# Fitting a minibinder to a histidine kinase dimerisation domain

The surface covered by this binder is mostly helical, with many leucines and other nonpolar side chains interspersed with polar and charged ones. It belongs to a signal transduction histidine kinase dimerisation/phosphoacceptor domain-containing protein from a Chloroflexota bacterium.

Target sequence: METQGQANVWQELAELVNALPLEERRRLRDALRRWTHDLGHNIGLVRTSEGLMRREMEQAALVVDTELLDIIGGAARSLMELLAEVRQLPEHIDDKTP

The 72-residue binder meets it with an N-terminal loop and two helices.

Starting binder sequence: DSFESFGGEDDPLFRAFDEIVVERAGGRSDEMLDALSDIDVAIEKLYRQSPRSRRILDAMDAALQKMIAKVQ

Predicted structure:
């Protein structure tokens, strides 16, 4: 029941891409990997920044509403999960067969 | 350069591919934008609560704006 239906959908999308000429497949796979990598990097920066704020709060250097930090952490986690789903697509793109 | 962002509007095949991804990720795209909005609102409230955290909040906001640009 997990994500099997989602993986099948991403495989079907990859089949459309795999009908393209090899150079176009490589360009699309590279663009998707760059896009997901850039998103993942920025999600990581948000998570690191949240951790730094929590550390400063624990050291009595910061007085903030911890609910706000919980919102940021939860949203970043949701973004990571959504990104992991999108990352399935380039994994199925064939960038080697002419 | 080419393909830094997903979905070229000039290529009919890439346009059709982008429409399929949007349809399949339609709830995902909305969920991403909702999550980014939650972070944006929380950051703005944190700016008011903790002026001493500005360096950290600036870094977080910069990352957020880059993500918004990639998703929209």
């Amino acid at each position: 029941m997990e994500t099997q239906g989602q993986a099948n959908v991403w495989q079907e999308l990859a089949e459309l891409v795999n009908a393209l000429p090899l150079e176009e497949r490589r360009r699309l796979r590279d663009a998707l990997r760059r896009w997901t990598h850039d998103l993942g990097h920025n999600i990581g920066l948000v998570r690191t920044s949240e951790g730094l704020m929590r550390r400063e709060m624990e050291q009595a250097a910061l007085v903030v509403d911890t609910e706000l930090l919980d919102i940021i952490g939860g949203a970043a986690r949701s973004l990571m999960e959504l990104l992991a789903e999108v990352r399935q697509l380039p994994e199925h793109i064939d960038d080697k067969t002419p | 350069d080419s393909f830094e962002s997903f979905g070229g509007e000039d290529d009919p095949l890439f346009r059709a591919f982008d429409e399929i991804v949007v349809e399949r990720a339609g709830g995902r795209s909305d969920e991403m934008l909702d999550a980014l909005s939650d972070i944006d609102v929380a950051i703005e409230k944190l700016y008011r609560q903790s002026p001493r955290s500005r360096r950290i909040l600036d870094a977080m906001d910069a990352a957020l704006q880059k993500m918004i640009a990639k998703v929209q």

All structures and binding outcomes here are computed, not measured. Each design is made from, and compared with, the incumbent, meaning the best design so far. Residues belong to the binder unless identified as the target's.

## The ends of the binder and the face of helix 1

With S5N/K70L, computed binding goes up relative to the start. K70 forms a salt bridge with target D38; leucine gives this up but still lies against target W35 and D38 and also reaches target L39. N5 makes no lasting contact, so the added nonpolar packing is the likelier cause. This design becomes the incumbent.

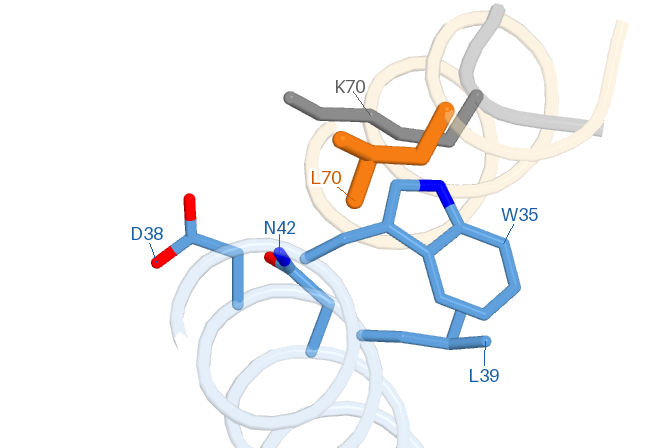
K70L beside target W35, D38, L39 and N42, with the old side chain gray, the new one orange and target residues blue. Each close-up shows one of several predicted models, with close polar atoms joined by dashes; the discussion ignores those that don't recur across predictions.

S2T/F6H/K45L/A63G leaves computed binding about level. Residue 6 moves from target L28 to target R27, L45 meets target L68 as lysine does, and G63 only grazes target N42 and L45, where alanine sits more closely. The mutations appear tolerated, but none is kept.

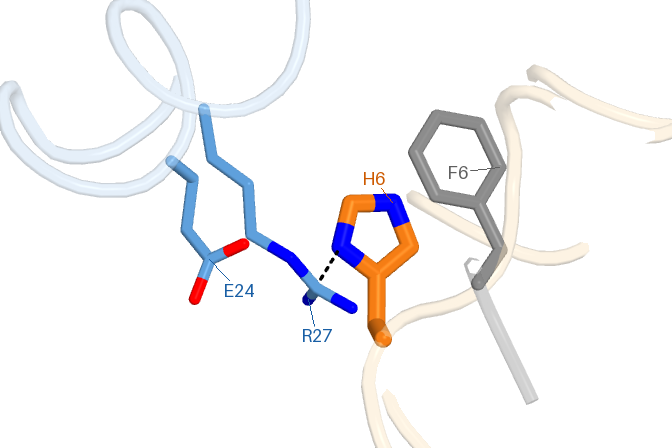
F6H near target E24 and R27, with the old binder overlaid on the new pose.

The R28M/I39K design underperforms in silico and is dropped. M28 finds target S78, L79 and L82 but cannot keep arginine's salt bridge with target E85. K39 loses isoleucine's hold on target I72 and A75, and the binder shifts. Either removing a charge pair or placing a charge against a nonpolar patch could be responsible.

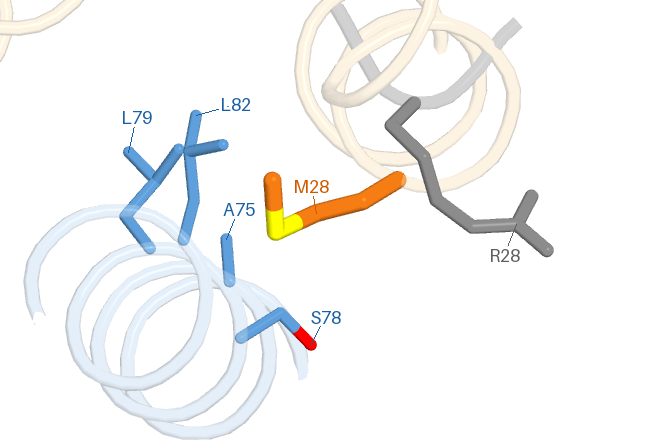
R28M near target S78, L79 and L82, with the old binder overlaid on the new pose.

L13F/A16M/V21A/S53T is expected to bind about as well as the incumbent, which stays. Residue 13 exchanges target E24 and R27 for target L20, and T53 settles against target M53 and L62. M16 and A21 only skim the surface. These local adjustments bring no evident net benefit.

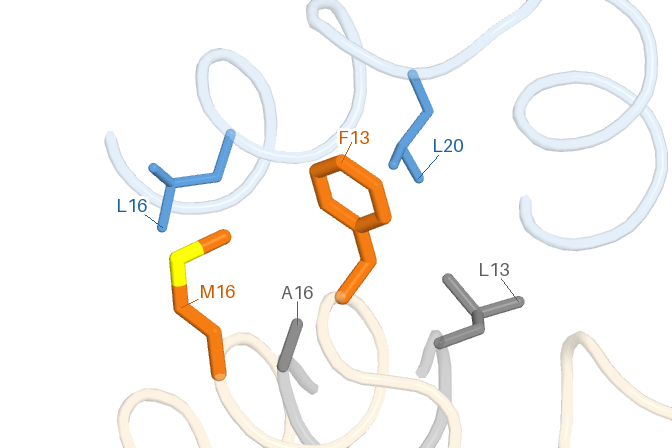
L13F and A16M near target L16 and L20, with the old binder overlaid on the new pose.

Under A16L/F17L/A25G/Q49T, the modelled interface holds steady overall, and the incumbent remains. Residue 17 loses target L28 and L32, residue 25 loses target W10, and residue 49 no longer hydrogen-bonds to the backbone of target D65. L16 finds no partner. A new hydrogen bond from S53 to target E56 may compensate, or the lost contacts may matter little.

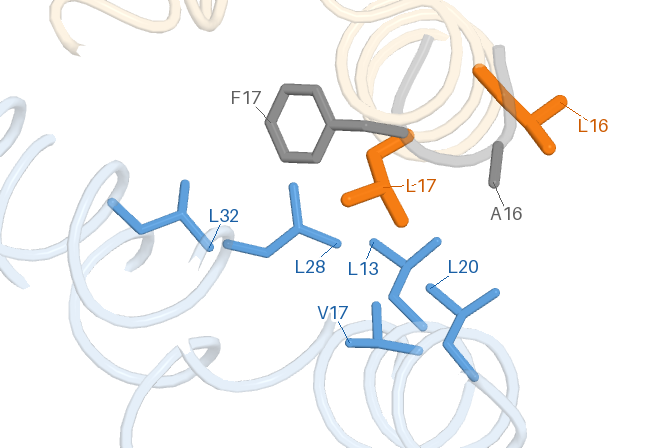
F17L and A16L among target L13, V17, L20, L28 and L32.

M32L/L36W sends computed binding sharply down and is rejected. In the incumbent, M32 nestles among target W35, L39, L79 and L82, while L36 touches target L79. The variant cannot be placed reliably, so its contacts are unknown. Crowding by the bulky W36 is plausible, though M32L may contribute.

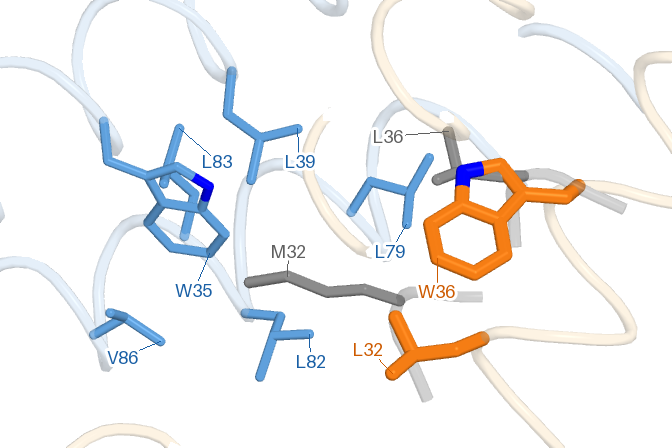
M32L and L36W with target W35, L39, L79 and L82.

F17E/M32W performs on a par with the incumbent in silico and is not adopted. E17 gives up phenylalanine's contacts, while W32 keeps target L39, L79 and L82 and trades target W35 for target L83. Position 32 apparently has room for a large ring, although a gain there could mask a loss at 17.

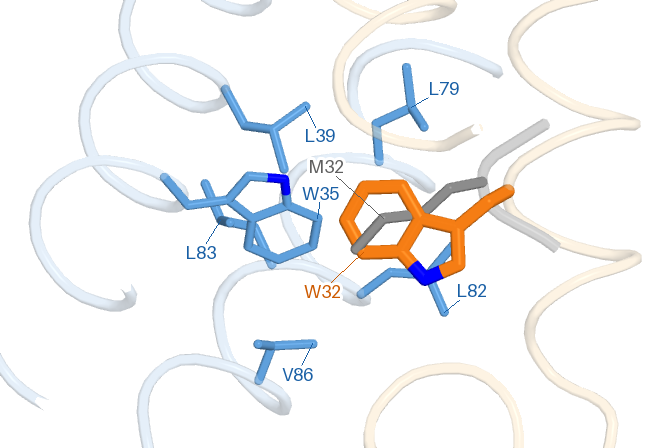
M32W among target W35, L39, L79, L82 and L83.

## Helix 2 and the surrounding contacts

F3I/D11L/I20V/M67R is expected to be a much weaker binder and is discarded. No dependable binding arrangement emerges. M67 ordinarily lies against target L39, N42 and I43, a largely nonpolar site that probably suits arginine poorly. Removing the F3 ring from target W35, or shortening I20 beside target L13, could also hurt.

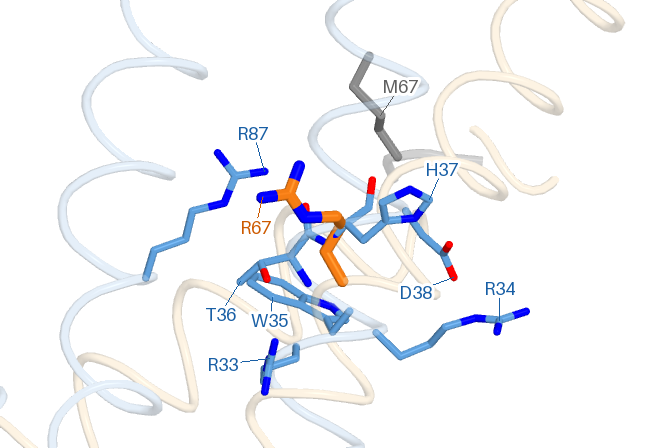
M67R with target R33 through D38 and R87, with the variant overlaid on the earlier design's pose.

With R28K/D40E/S53K/L70K, the modelled interface deteriorates, so the incumbent stands. K28 retains the salt bridge to target E85, K53 and K70 add bridges to target E56 and D38, and E40 has no partner. However, residue 70 loses target L39, L46 loses target V64, and Q49 loses its hydrogen bond. Extra charge pairs, which compete with water, seem not to repay these losses.

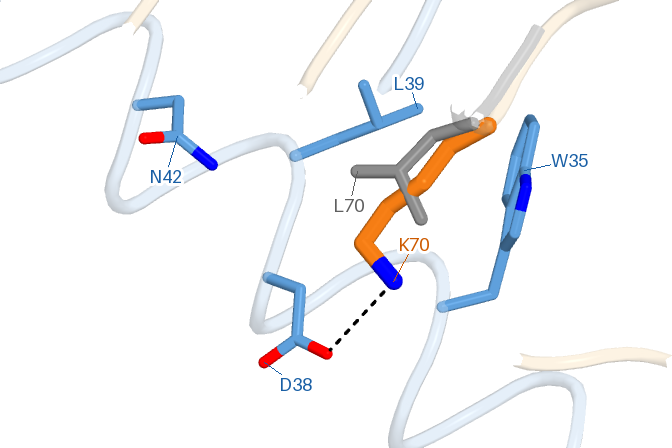
L70K beside target W35, D38, L39 and N42.

R28H/E31V/A42F/M60Q underperforms by a wide margin in silico and is set aside. Its placement is uncertain, leaving only the old contacts as clues. A42 and M60 both meet target I72, so phenylalanine may crowd that patch while glutamine makes it more polar. The R28 salt bridge is also at risk.

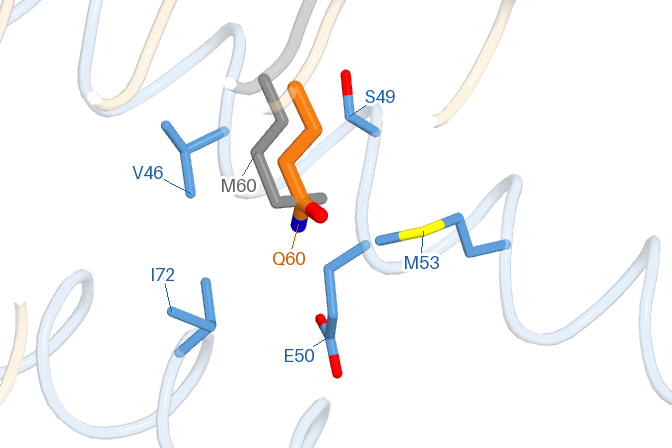
M60Q with target V46, S49, E50, M53 and I72.

Computed binding falls steeply with F6D/S50V/A63Q/L70E, and the mutations are not kept. E70 loses target L39 and puts a negative charge near target D38, where repulsion is likely. Q63 loses its packing against target N42, and D6 loses target L28. V50 makes firmer contact with target V64, but L46 lets go of it.

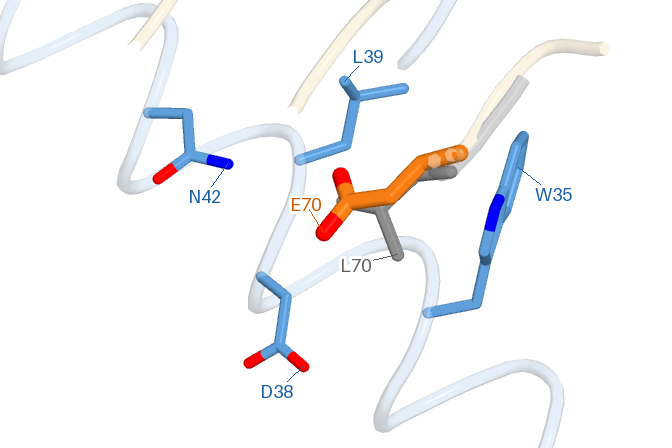
L70E beside target W35, D38, L39 and N42.

For L57Y/A63L, the modelled interface deteriorates severely, and the incumbent is retained. Both mutations enlarge contacting side chains: L57 faces target M53, and A63 faces target N42 and L45. The helix may no longer approach closely enough, but there is no trustworthy model of the complex to confirm this.

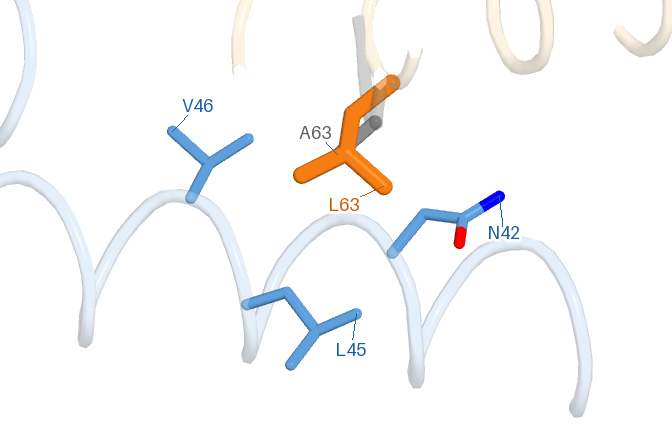
A63L beside target N42, L45 and V46.

## The N-terminal loop and the two helical faces

E4F/F6Y/A25L/I56V greatly outperforms the incumbent in silico and replaces it. Where E4 has no stable partner, F4 lodges among target L32, W35, V86 and L89. Y6 rests on target A31 and L32, L25 spans target V9 and W10, and V56 keeps target S49 and M53 while releasing target L52. Filling a hydrophobic pocket with F4 is an attractive explanation, but the four effects are not separated.

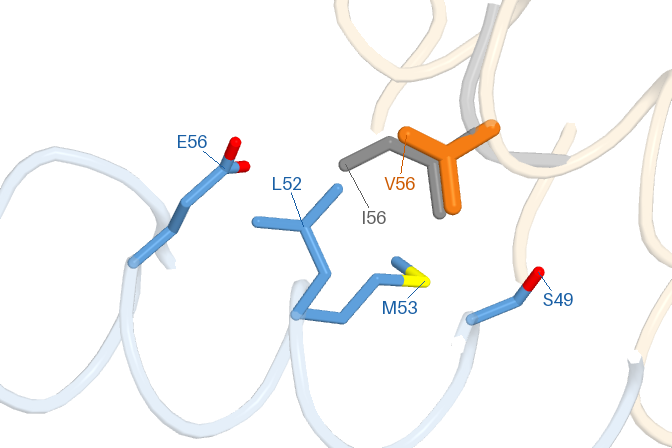
I56V beside target S49, L52, M53 and E56.

F4V/N5V/R24L/D38I is expected to be a weaker binder than this incumbent and is dropped. L24 gains packing with target V9, W10 and L13, as does I38 with target A75, but neither new valine holds a contact. Valine is probably too short for the site F4 occupies, and nonpolar gains elsewhere do not appear to compensate.

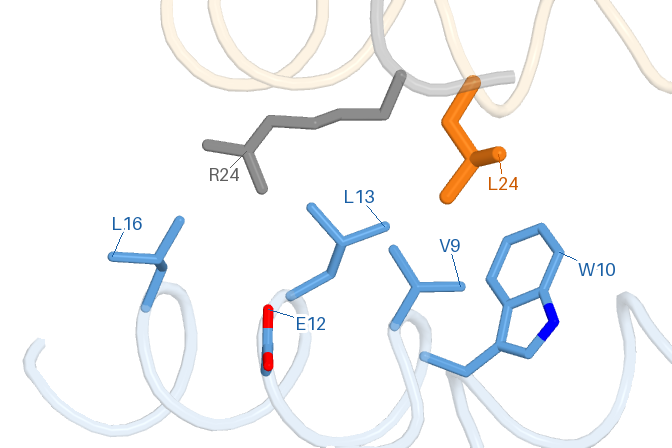
R24L among target V9, W10, E12, L13 and L16.

The double reversion V56I/L70K lowers computed binding and is not carried forward. I56 regains target L52, while K70 again trades target L39 for a salt bridge with target D38. This agrees with the earlier comparisons favoring leucine at 70, although position 56 may share responsibility.

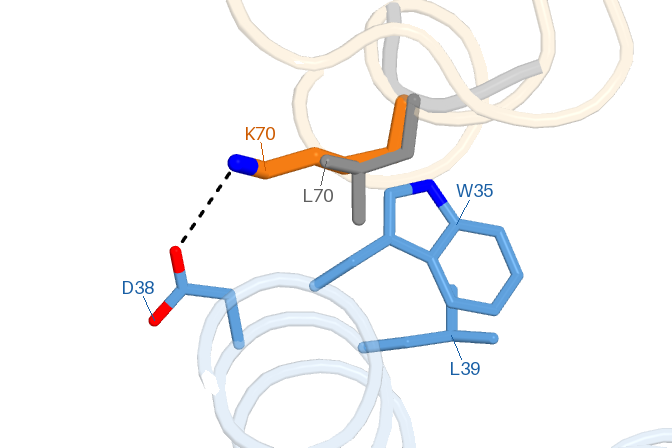
L70K with target W35, D38 and L39.

L13K/L25I/V56L/L57Q underperforms heavily in silico and is rejected. K13 loses target E24 and L28, Q57 loses target M53, and I25 loses target V9. L56 adds target L52. Replacing two contacting leucines with polar side chains plausibly loosens the binder at separate sites.

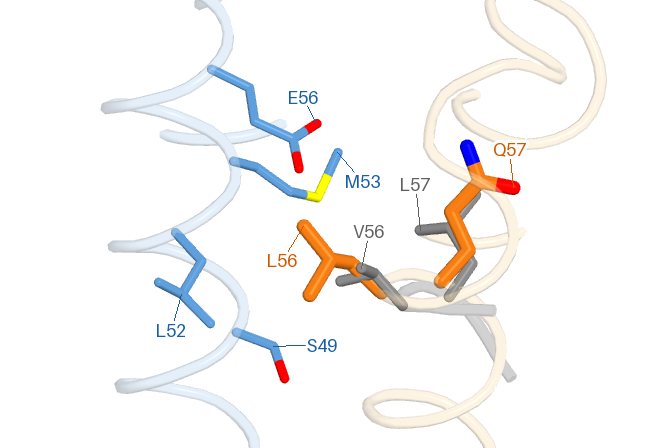
V56L and L57Q beside target S49, L52, M53 and E56.

With F4I/L25F/K45Y/L46V, computed binding drops far below that of the incumbent, which stays. Y45 and V46 keep the same partners, and F25 adds target L13, but I4 loses the whole pocket filled by phenylalanine. As with valine, hydrophobicity alone seems insufficient at position 4. Poorer fit at the other positions may add to the cost.

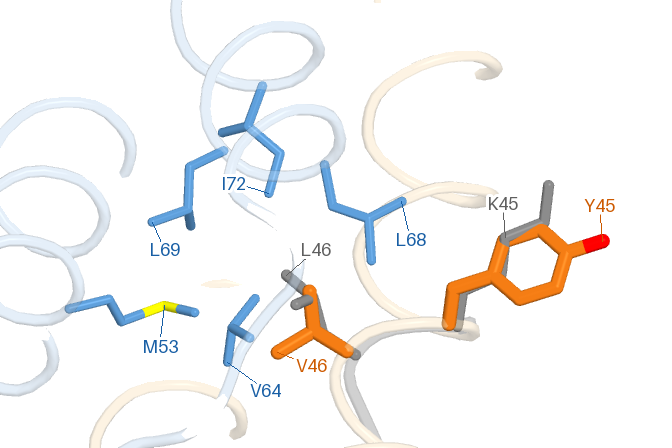
L46V and K45Y among target M53, V64, L68, L69 and I72.

D11Q/A63H is expected to be a far weaker binder and is discarded. Q11 loses aspartate's salt bridge with target R27. H63 keeps alanine's partners and even hydrogen-bonds to target N42, yet F4, L13 and M60 shed contacts. Bulk at 63 may disturb how the binder sits, though the missing charge pair could also matter.

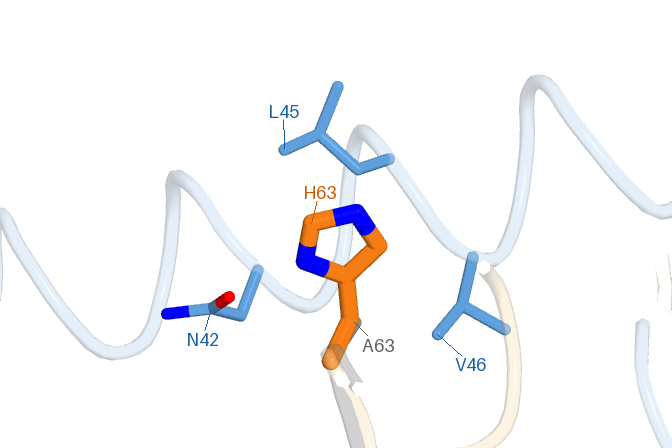
A63H beside target N42, L45 and V46.

## The interface as a whole

The best design carries E4F/S5N/F6Y/A25L/I56V/K70L and is expected to be a much stronger binder than the start.

Final binder sequence: DSFFNYGGEDDPLFRAFDEIVVERLGGRSDEMLDALSDIDVAIEKLYRQSPRSRRVLDAMDAALQKMIALVQ

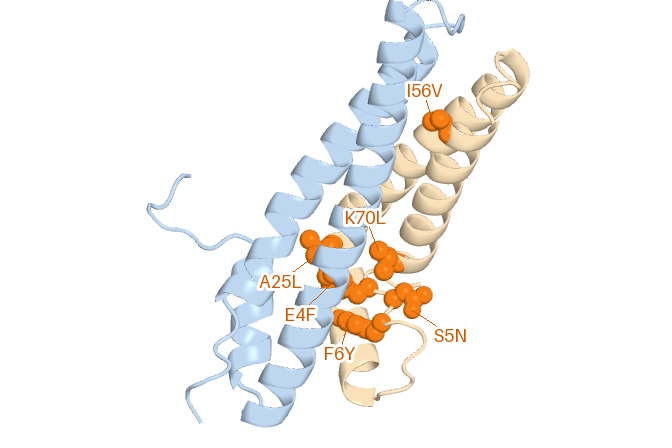
The final complex, with the target pale blue, the binder pale orange and side chains that differ from the start shown as orange spheres.

The predictions favor a long nonpolar face with well-matched side chain sizes, though each positional preference is inferred from grouped mutations. In the loop, they favor phenylalanine at 4, reaching target L32, W35, V86 and L89. Along helix 1, the favored design places L25 on target V9 and W10, a large nonpolar residue at 32 on target L79 and L82, and L36, I39, A42 and L46 along the adjoining hydrophobic strip. It keeps salt bridges from D11 to target R27 and from R28 to target E85.

On helix 2, the predictions favor nonpolar residues at 56, 57, 60 and 67, a small one at 63, and leucine at 70 against target W35 and L39. They argue against valine or isoleucine at 4, added bulk at 63 and possibly at 36 and 42, charges at 39 or 67, and an acidic side chain next to target D38.